Designing a nanobody against Wag31

The target is the cell wall synthesis protein Wag31 from Actinomycetes: MRIGIFPGMIEGMTPSEIHYIAFRKPPLGKRGYDEDDVDDLLERLERFFRDPAGASMTADDVRKAQFRKPPIGKRGYDTGDVDDFLDQVVNEWPQVKTDQSFPGSHRSAS

The starting nanobody, numbered sequentially along its chain, is: QVQLVESGGGLVQAGGSLRLSCAASGFSIKFGLAAWYRQAPGKEREWVAAINSNGDITKYADSVKGRFTISRDNAKNTVYLQMNSLKPEDTAVYYCYVENLFQYWGQGTQVTVSA

Predicted starting complex, target first:
Amino acid sequence: MRIGIFPGMIEGMTPSEIHYIAFRKPPLGKRGYDEDDVDDLLERLERFFRDPAGASMTADDVRKAQFRKPPIGKRGYDTGDVDDFLDQVVNEWPQVKTDQSFPGSHRSAS
Amino acid sequence: QVQLVESGGGLVQAGGSLRLSCAASGFSIKFGLAAWYRQAPGKEREWVAAINSNGDITKYADSVKGRFTISRDNAKNTVYLQMNSLKPEDTAVYYCYVENLFQYWGQGTQVTVSA
């Protein structure tokens, strides 16, 4: 299994550059999802995929996730972008469930 | 089915140009970092270029800086590598790579630069 985010897997970029997921701001007049709530879920996902045995998380946790509206003065993340990304995470919820022959952290390039 | 498929490789004379494409299917690249790696015979795989998800940060290995340009078209779900001023030492299999919470590798495309 090669699911997870590993510092140093891409030489020439820093960990922050590697893990940057750029959600747009919502359209004017629309409220997005609270950035901290989304970021917290993403960090939980990253931790889970890095070490599935060390954390408990399921695709249902992602499907059922709800986010607050952003604080006054903040626009948050575009809900469409966040929803599309989390749908992708659920659809890819680890290939480990049925045909997880795709390589882990060091089995790439096979 | 989830995959990355590279194309655009081939044989070219030194000084020439090639444009590699990497088409993703079964998942969206717009949320992931994309990169190109290459592996010459008898050498370890080396990083060539990288681009972040919205395309505003690009990085290059010193050996290709100024000659290669990485780009992406998220609407077409495709990553590109424009290779100019090619040298024989650029001869390698070029691999597309995309990473978000998951890691995706292409199967590679051969680039051969003759003297």

All structures and binding effects here are computed rather than measured, and they may be mistaken.

Q: In the starting nanobody, our first parent, F27 in CDR1 rests on target Q88 and A50 in CDR2 on target M13. Is F27->M/A50->V predicted to be the better binder?

A: No, it is predicted comparable, so the parent stays. V50 adds target I10, but M27 only grazes Q88 and binder L33 loses I10. The gains and losses may cancel.

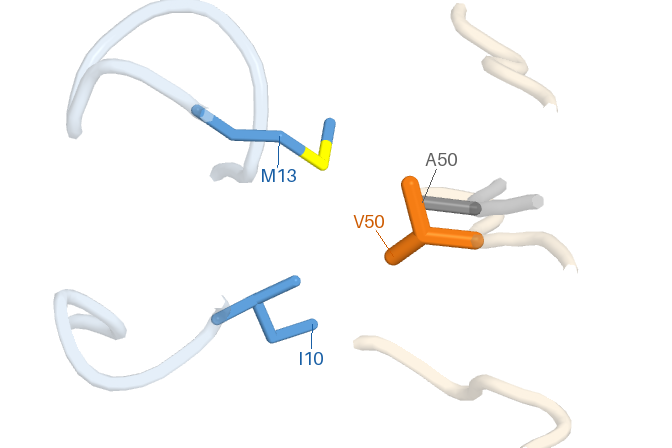
A50->V beside target I10 and M13, with the old side chain gray, the new one orange and target residues blue. Dashes in these pictures mark polar contacts in a single prediction; the text counts only contacts that most of the models share.

Q: Binder K59 in CDR2 touches target M13 and forms a salt bridge with E17, while F102 in CDR3 contacts target F49, V89 and E92. Claim: K59->H/F102->Y binds better than the parent. Agree or disagree?

A: Disagree; it is predicted to bind worse, with no reliable pose. Histidine may give up the salt bridge, or tyrosine's hydroxyl may sit poorly among nonpolar groups. This candidate cannot separate the two.

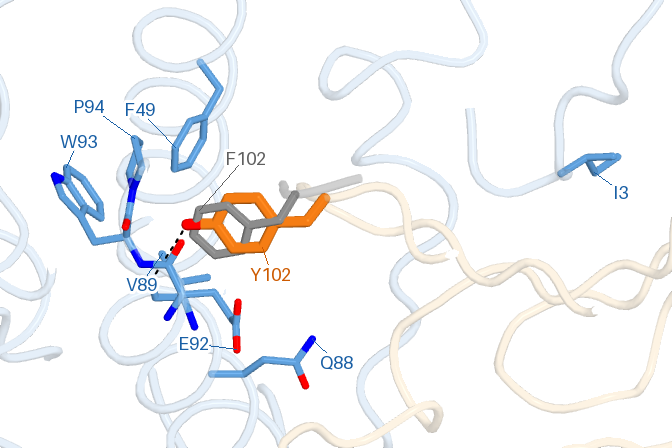
F102->Y with target F49, V89, E92 and W93.

Q: L101 in CDR3 nestles among target I5, L45, E46, F49, F85 and V89. Does L101->D lose affinity?

A: Yes, affinity is predicted to fall, and the model cannot place the binder confidently. Burying a carboxylate in this largely hydrophobic pocket, near target E46, is probably costly.

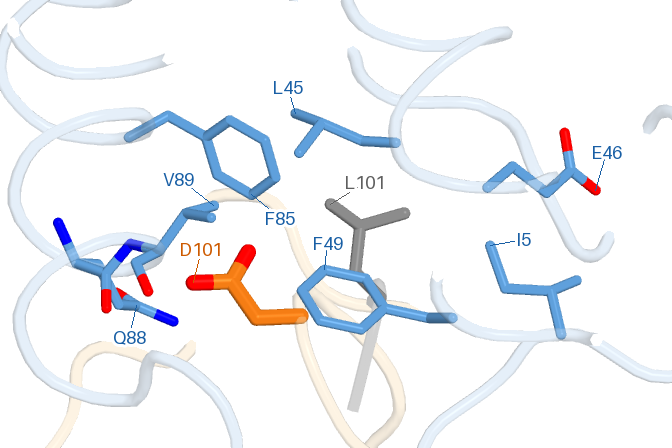
L101->D laid onto the parent's pose, with target I5, L45, F49, F85 and V89.

Q: Binder F102 lies against target F49, V89 and E92. What is your best estimate: does F102->P strengthen, weaken or preserve binding?

A: It weakens binding, by this estimate, and no dependable pose emerges. Proline removes a broad ring that this arrangement seems to use, and may also restrict the loop's backbone.

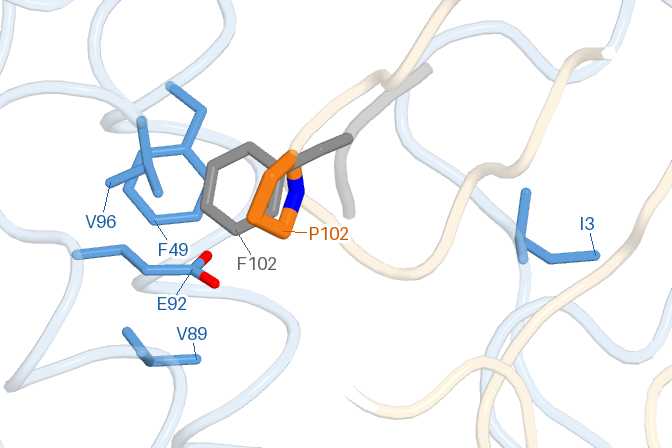
F102->P with target F49, V89, E92 and V96.

Q: L33 in CDR1 touches target I10, and N54 in CDR2 brushes target A22. Might L33->V/N54->Y be expected to bind more poorly?

A: No; binding should be similar, and the parent is retained. V33 reaches target I10, M13 and I18, and Y54 settles on A22. The added contacts bring no clear predicted benefit.

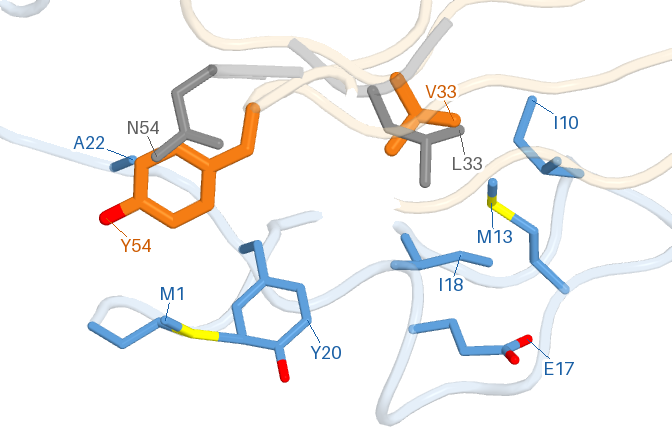
L33->V/N54->Y with target I10, M13, I18 and A22.

Q: F31 in CDR1 fits among target I21, F23, D81, D84 and F85, and binder L33 meets target I10. Is F31->L/L33->W predicted to be the better binder?

A: No, it is predicted worse, and its placement is uncertain. Leucine may underfill the space the ring occupied, tryptophan may crowd its neighbors, or both.

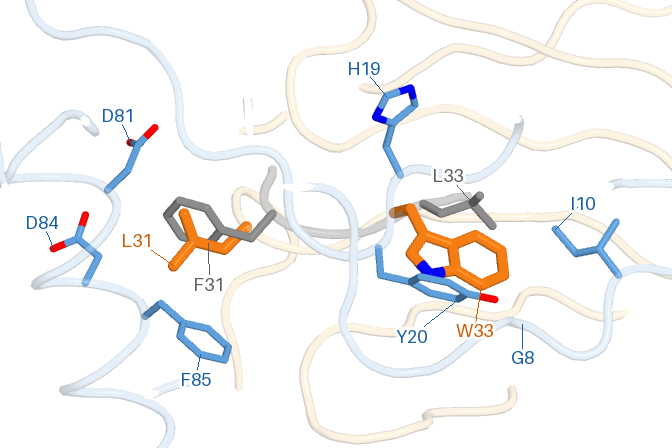
F31->L/L33->W with target I10, Y20, D81, D84 and F85.

Q: Binder L101 occupies the pocket lined by target I5, L45, F49, F85 and V89. Claim: L101->S binds better than the parent. Agree or disagree?

A: Disagree; the prediction is weaker binding without a settled pose. Serine is uncharged, so aspartate's charge was probably not the whole problem. The pocket appears to need nonpolar bulk.

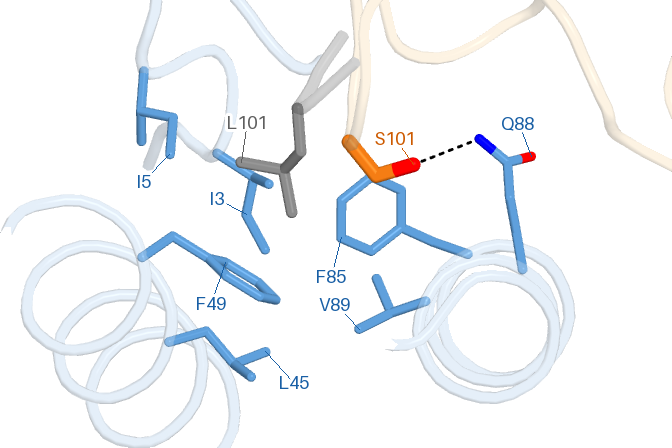
L101->S with target I5, L45, F49, F85 and V89.

Q: N100 in CDR3 leans on target F85. Does N100->T lose affinity?

A: No, predicted affinity is about preserved, and the parent stands. T100 only skims target I3, Y20 and Q88, with small contact changes elsewhere. Neither small polar residue seems to contribute much.

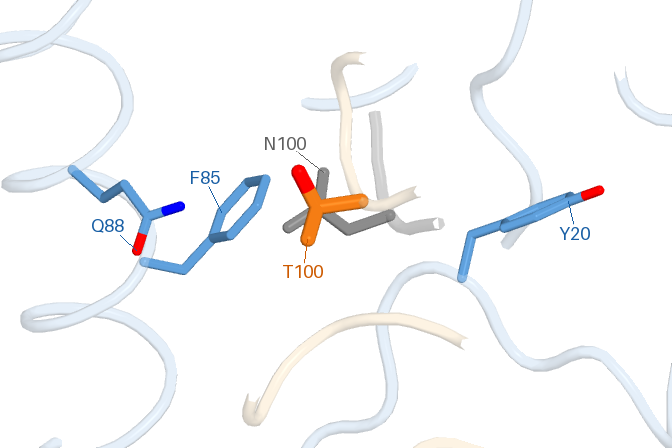
N100->T with target Y20, F85 and Q88.

Q: E99 in CDR3 makes only glancing contact with target I5 and F6. Would you estimate that E99->V strengthens, weakens or preserves binding?

A: It strengthens binding, by this estimate, and becomes the parent. V99 packs against target F6 and I10, and binder Q103 gains a backbone-to-backbone hydrogen bond with target G4. Valine likely suits this greasy stretch better than a charged side chain does.

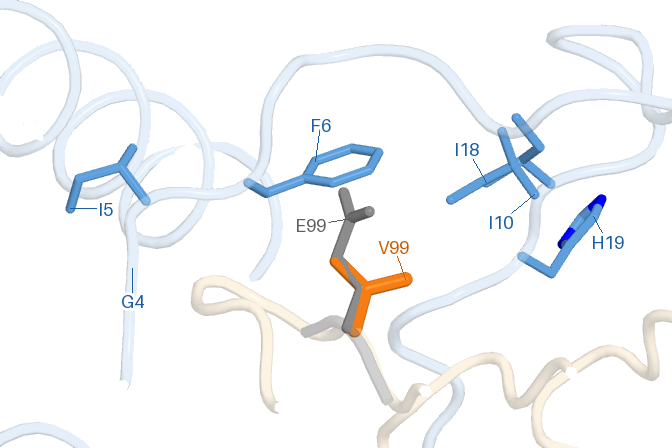
E99->V with target G4, I5, F6 and I10.

Q: Binder F102 now contacts target I3, I5, F49, V89, E92 and V96. Might F102->R be expected to bind more poorly?

A: Yes, poorer binding is expected, and no pose is convincing. In this parent the ring covers a mostly nonpolar surface, for which arginine is probably a poor match.

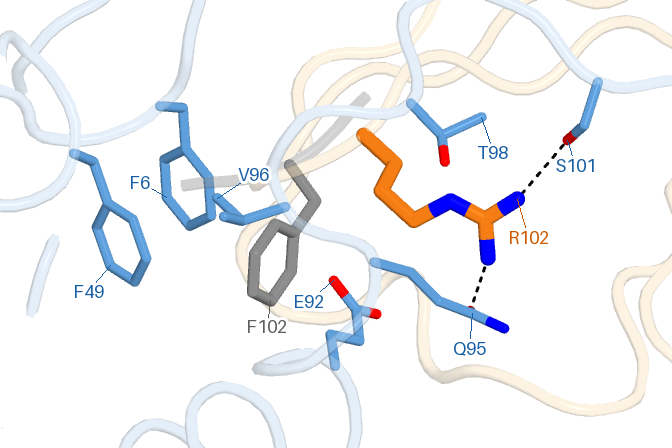
F102->R with target F49, E92, Q95 and V96.

Q: Binder L33 touches target I10, M13 and Y20, and F102 covers the patch around target F49 and V89. Is L33->I/F102->N predicted to be the better binder?

A: No, it is predicted worse, with an unresolved pose. Losing the ring is the likelier cause given the earlier candidates, although isoleucine's effect is not isolated.

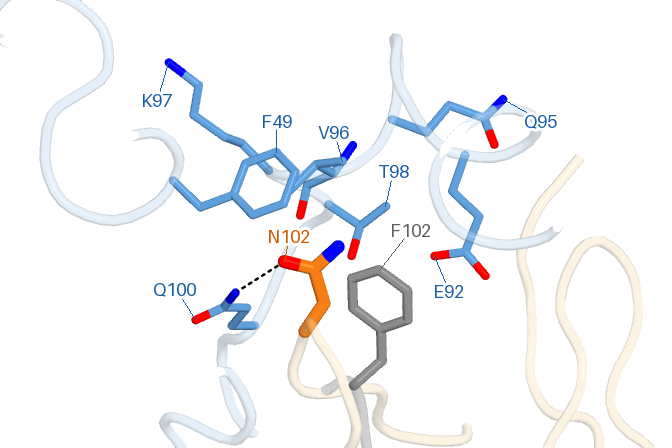
F102->N with target F49, E92, Q95 and V96.

Q: Q103 in CDR3 runs along target G4, I5, F6 and P7, bonding to G4 through the backbone. Claim: Q103->L binds better than the parent. Agree or disagree?

A: Disagree; it is computed to bind worse and cannot be placed reliably. Leucine could in principle keep that backbone bond, so the contacts do not explain the loss.

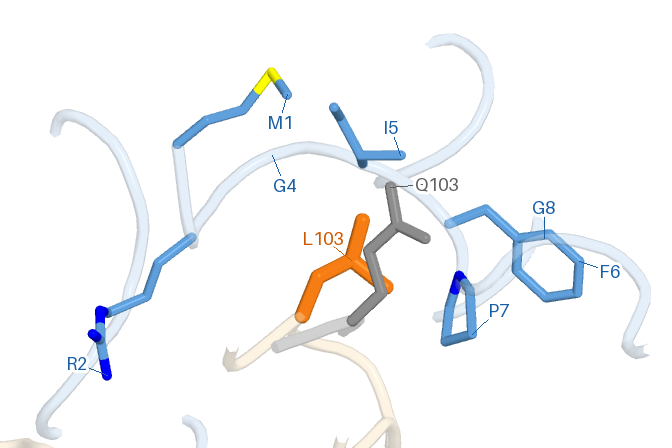
Q103->L with target G4, I5, F6 and P7.

Q: N52 in CDR2 just brushes target E17. Does N52->Y lose affinity?

A: Yes, a loss is predicted. Y52 scarcely reaches target M13. Binder V99 gains target Y20, but binder V2, F27 and K59 lose target I3, Q88 and M13, respectively. The bulky ring may unsettle the fit while adding little itself.

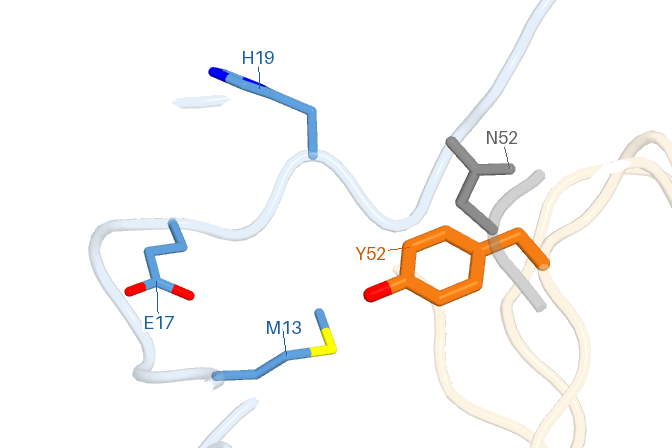
N52->Y with target M13, E17 and H19.

Q: Binder Q103 bonds to the backbone of target G4, while Y104, also in CDR3, touches target I3 and hydrogen-bonds to E92. By your estimate, does Q103->P/Y104->N strengthen, weaken or preserve binding?

A: It weakens binding greatly, by this estimate, leaving no trustworthy pose. Proline has no backbone NH to donate, and asparagine lacks tyrosine's reach and surface. Either could contribute.

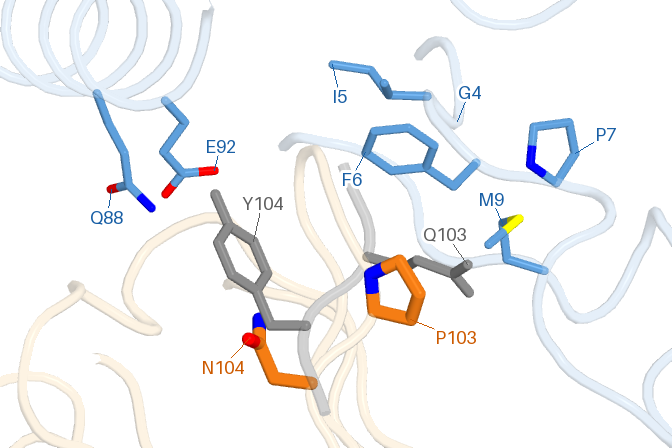
Q103->P/Y104->N with target G4, I5, F6, P7 and E92.

Q: Binder N100 rests on target F85, and F102 on target I3, I5, F49, V89, E92 and V96. Might N100->F/F102->R be expected to bind more poorly?

A: No; it should bind far better, and it becomes the parent. The pose shifts. F100 packs among target F6, F85, Q88, V89 and E92, while R102 hydrogen-bonds to the backbone of target N91 and, through its own backbone, to E92.

F102->R alone was unfavorable in the same parent, so adding F100 reverses the prediction. Plausibly the new ring provides the hydrophobic anchor and frees position 102 for polar contacts. N100->F is not tested alone, so arginine's share is unknown.

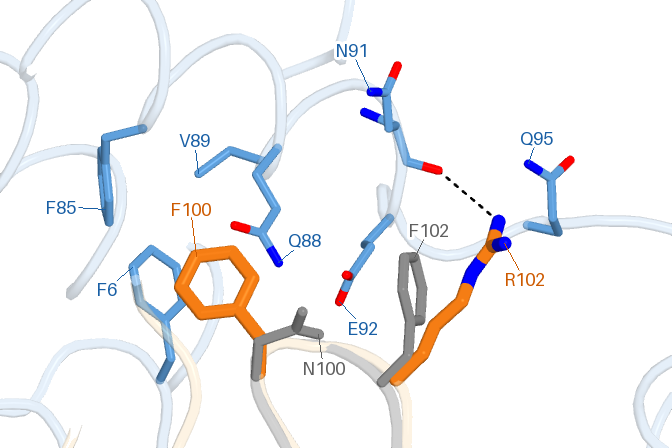
N100->F/F102->R with the old binder laid onto the new pose, showing target F6, F85, V89, N91 and E92.

Q: G32 in CDR1 has no consistent contact with the target. Is G32->S predicted to be the better binder?

A: Yes, it is predicted better and is carried forward. S32 and the backbone of binder F31 both gain hydrogen bonds to target Q88, and F31 regains target F23. Binder R102 loses its bond to target N91, and Y104 leaves E92. A small hydroxyl group seems well suited to securing CDR1 against the glutamine.

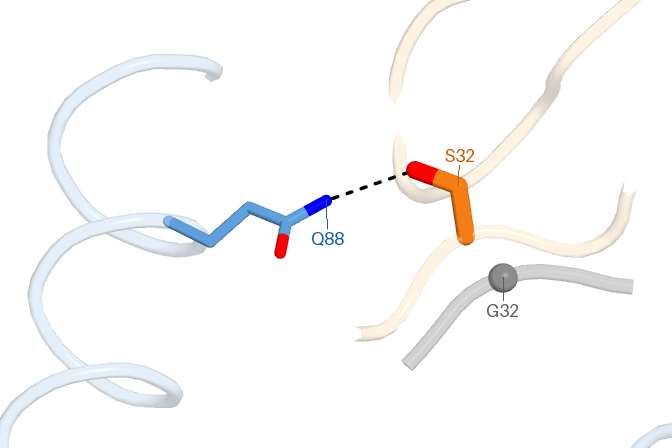
G32->S beside target Q88.

Q: Binder F100 sits among target F6, F85, Q88, V89 and E92, and L101 contacts target F49, V89 and E92. Claim: F100->S/L101->F binds better than the parent. Agree or disagree?

A: Disagree; it is predicted to bind far worse. S100 offers only a hydrogen bond to target E92, and binder F31 loses target I21 and its bond to Q88. F101 keeps leucine's contacts and adds target F6, so the missing ring at 100 is the likelier cause, though the substitutions are not separated.

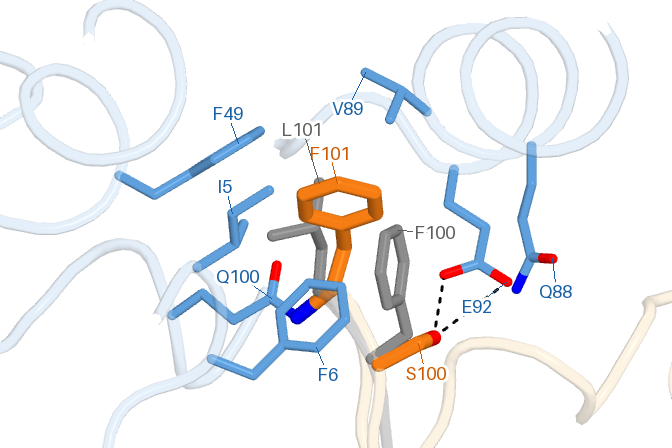
F100->S/L101->F with target F6, F49, Q88, V89 and E92.

Q: In CDR2, N54 grazes target Y20 and T58 makes no lasting target contact. Does N54->A/T58->I lose affinity?

A: No, it gains predicted affinity and replaces the parent. A54 barely reaches target A22, and I58 still has no steady contact, so their own contacts do not explain the gain. The effect may be indirect: binder L33, V99 and L101 pick up target F6, P7 and I5, respectively, while binder N52 and K59 release target M13.

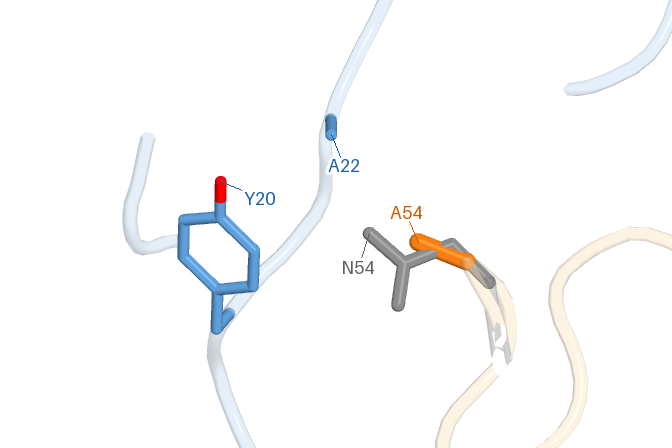
N54->A with target Y20 and A22.

The best design overall carries G32->S/N54->A/T58->I/E99->V/N100->F/F102->R. It has a confidently modelled interface and is predicted to bind far better than the start.

Its sequence is: QVQLVESGGGLVQAGGSLRLSCAASGFSIKFSLAAWYRQAPGKEREWVAAINSAGDIIKYADSVKGRFTISRDNAKNTVYLQMNSLKPEDTAVYYCYVVFLRQYWGQGTQVTVSA

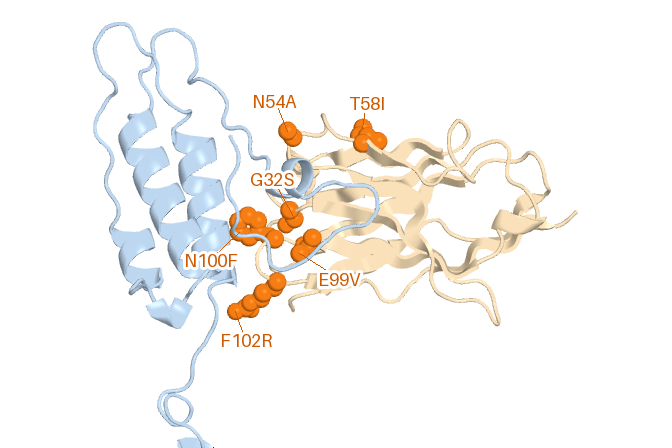
The final complex, with the target pale blue, the binder pale orange and side chains that differ from the start as orange spheres.

For this target, the predictions favor a hydrophobic core in CDR3: valine at 99 near target P7, an aromatic ring at 100 against target F6, F85 and V89, and a leucine-like side chain at 101 against target I5, F49 and V89. Arginine at 102, bonding around target E92 and W93, is favored only alongside F100.

In CDR1, the models support keeping F31 among target I21, F23 and F85, with a small hydrogen-bonding residue at 32 for target Q88 and an aliphatic one at 33 for target I10. Binder K30 pairs with target D81 and D84, despite the like charge of target R24 nearby, and binder K59 pairs with target E17. Neither lysine is tested on its own.

The predictions disfavor small polar or acidic residues at 101, glutamate at 99, tyrosine at 52 and leucine at 103. They also warn against changing 103 and 104 together to proline and asparagine, and against giving up the ring at 102 unless position 100 supplies one.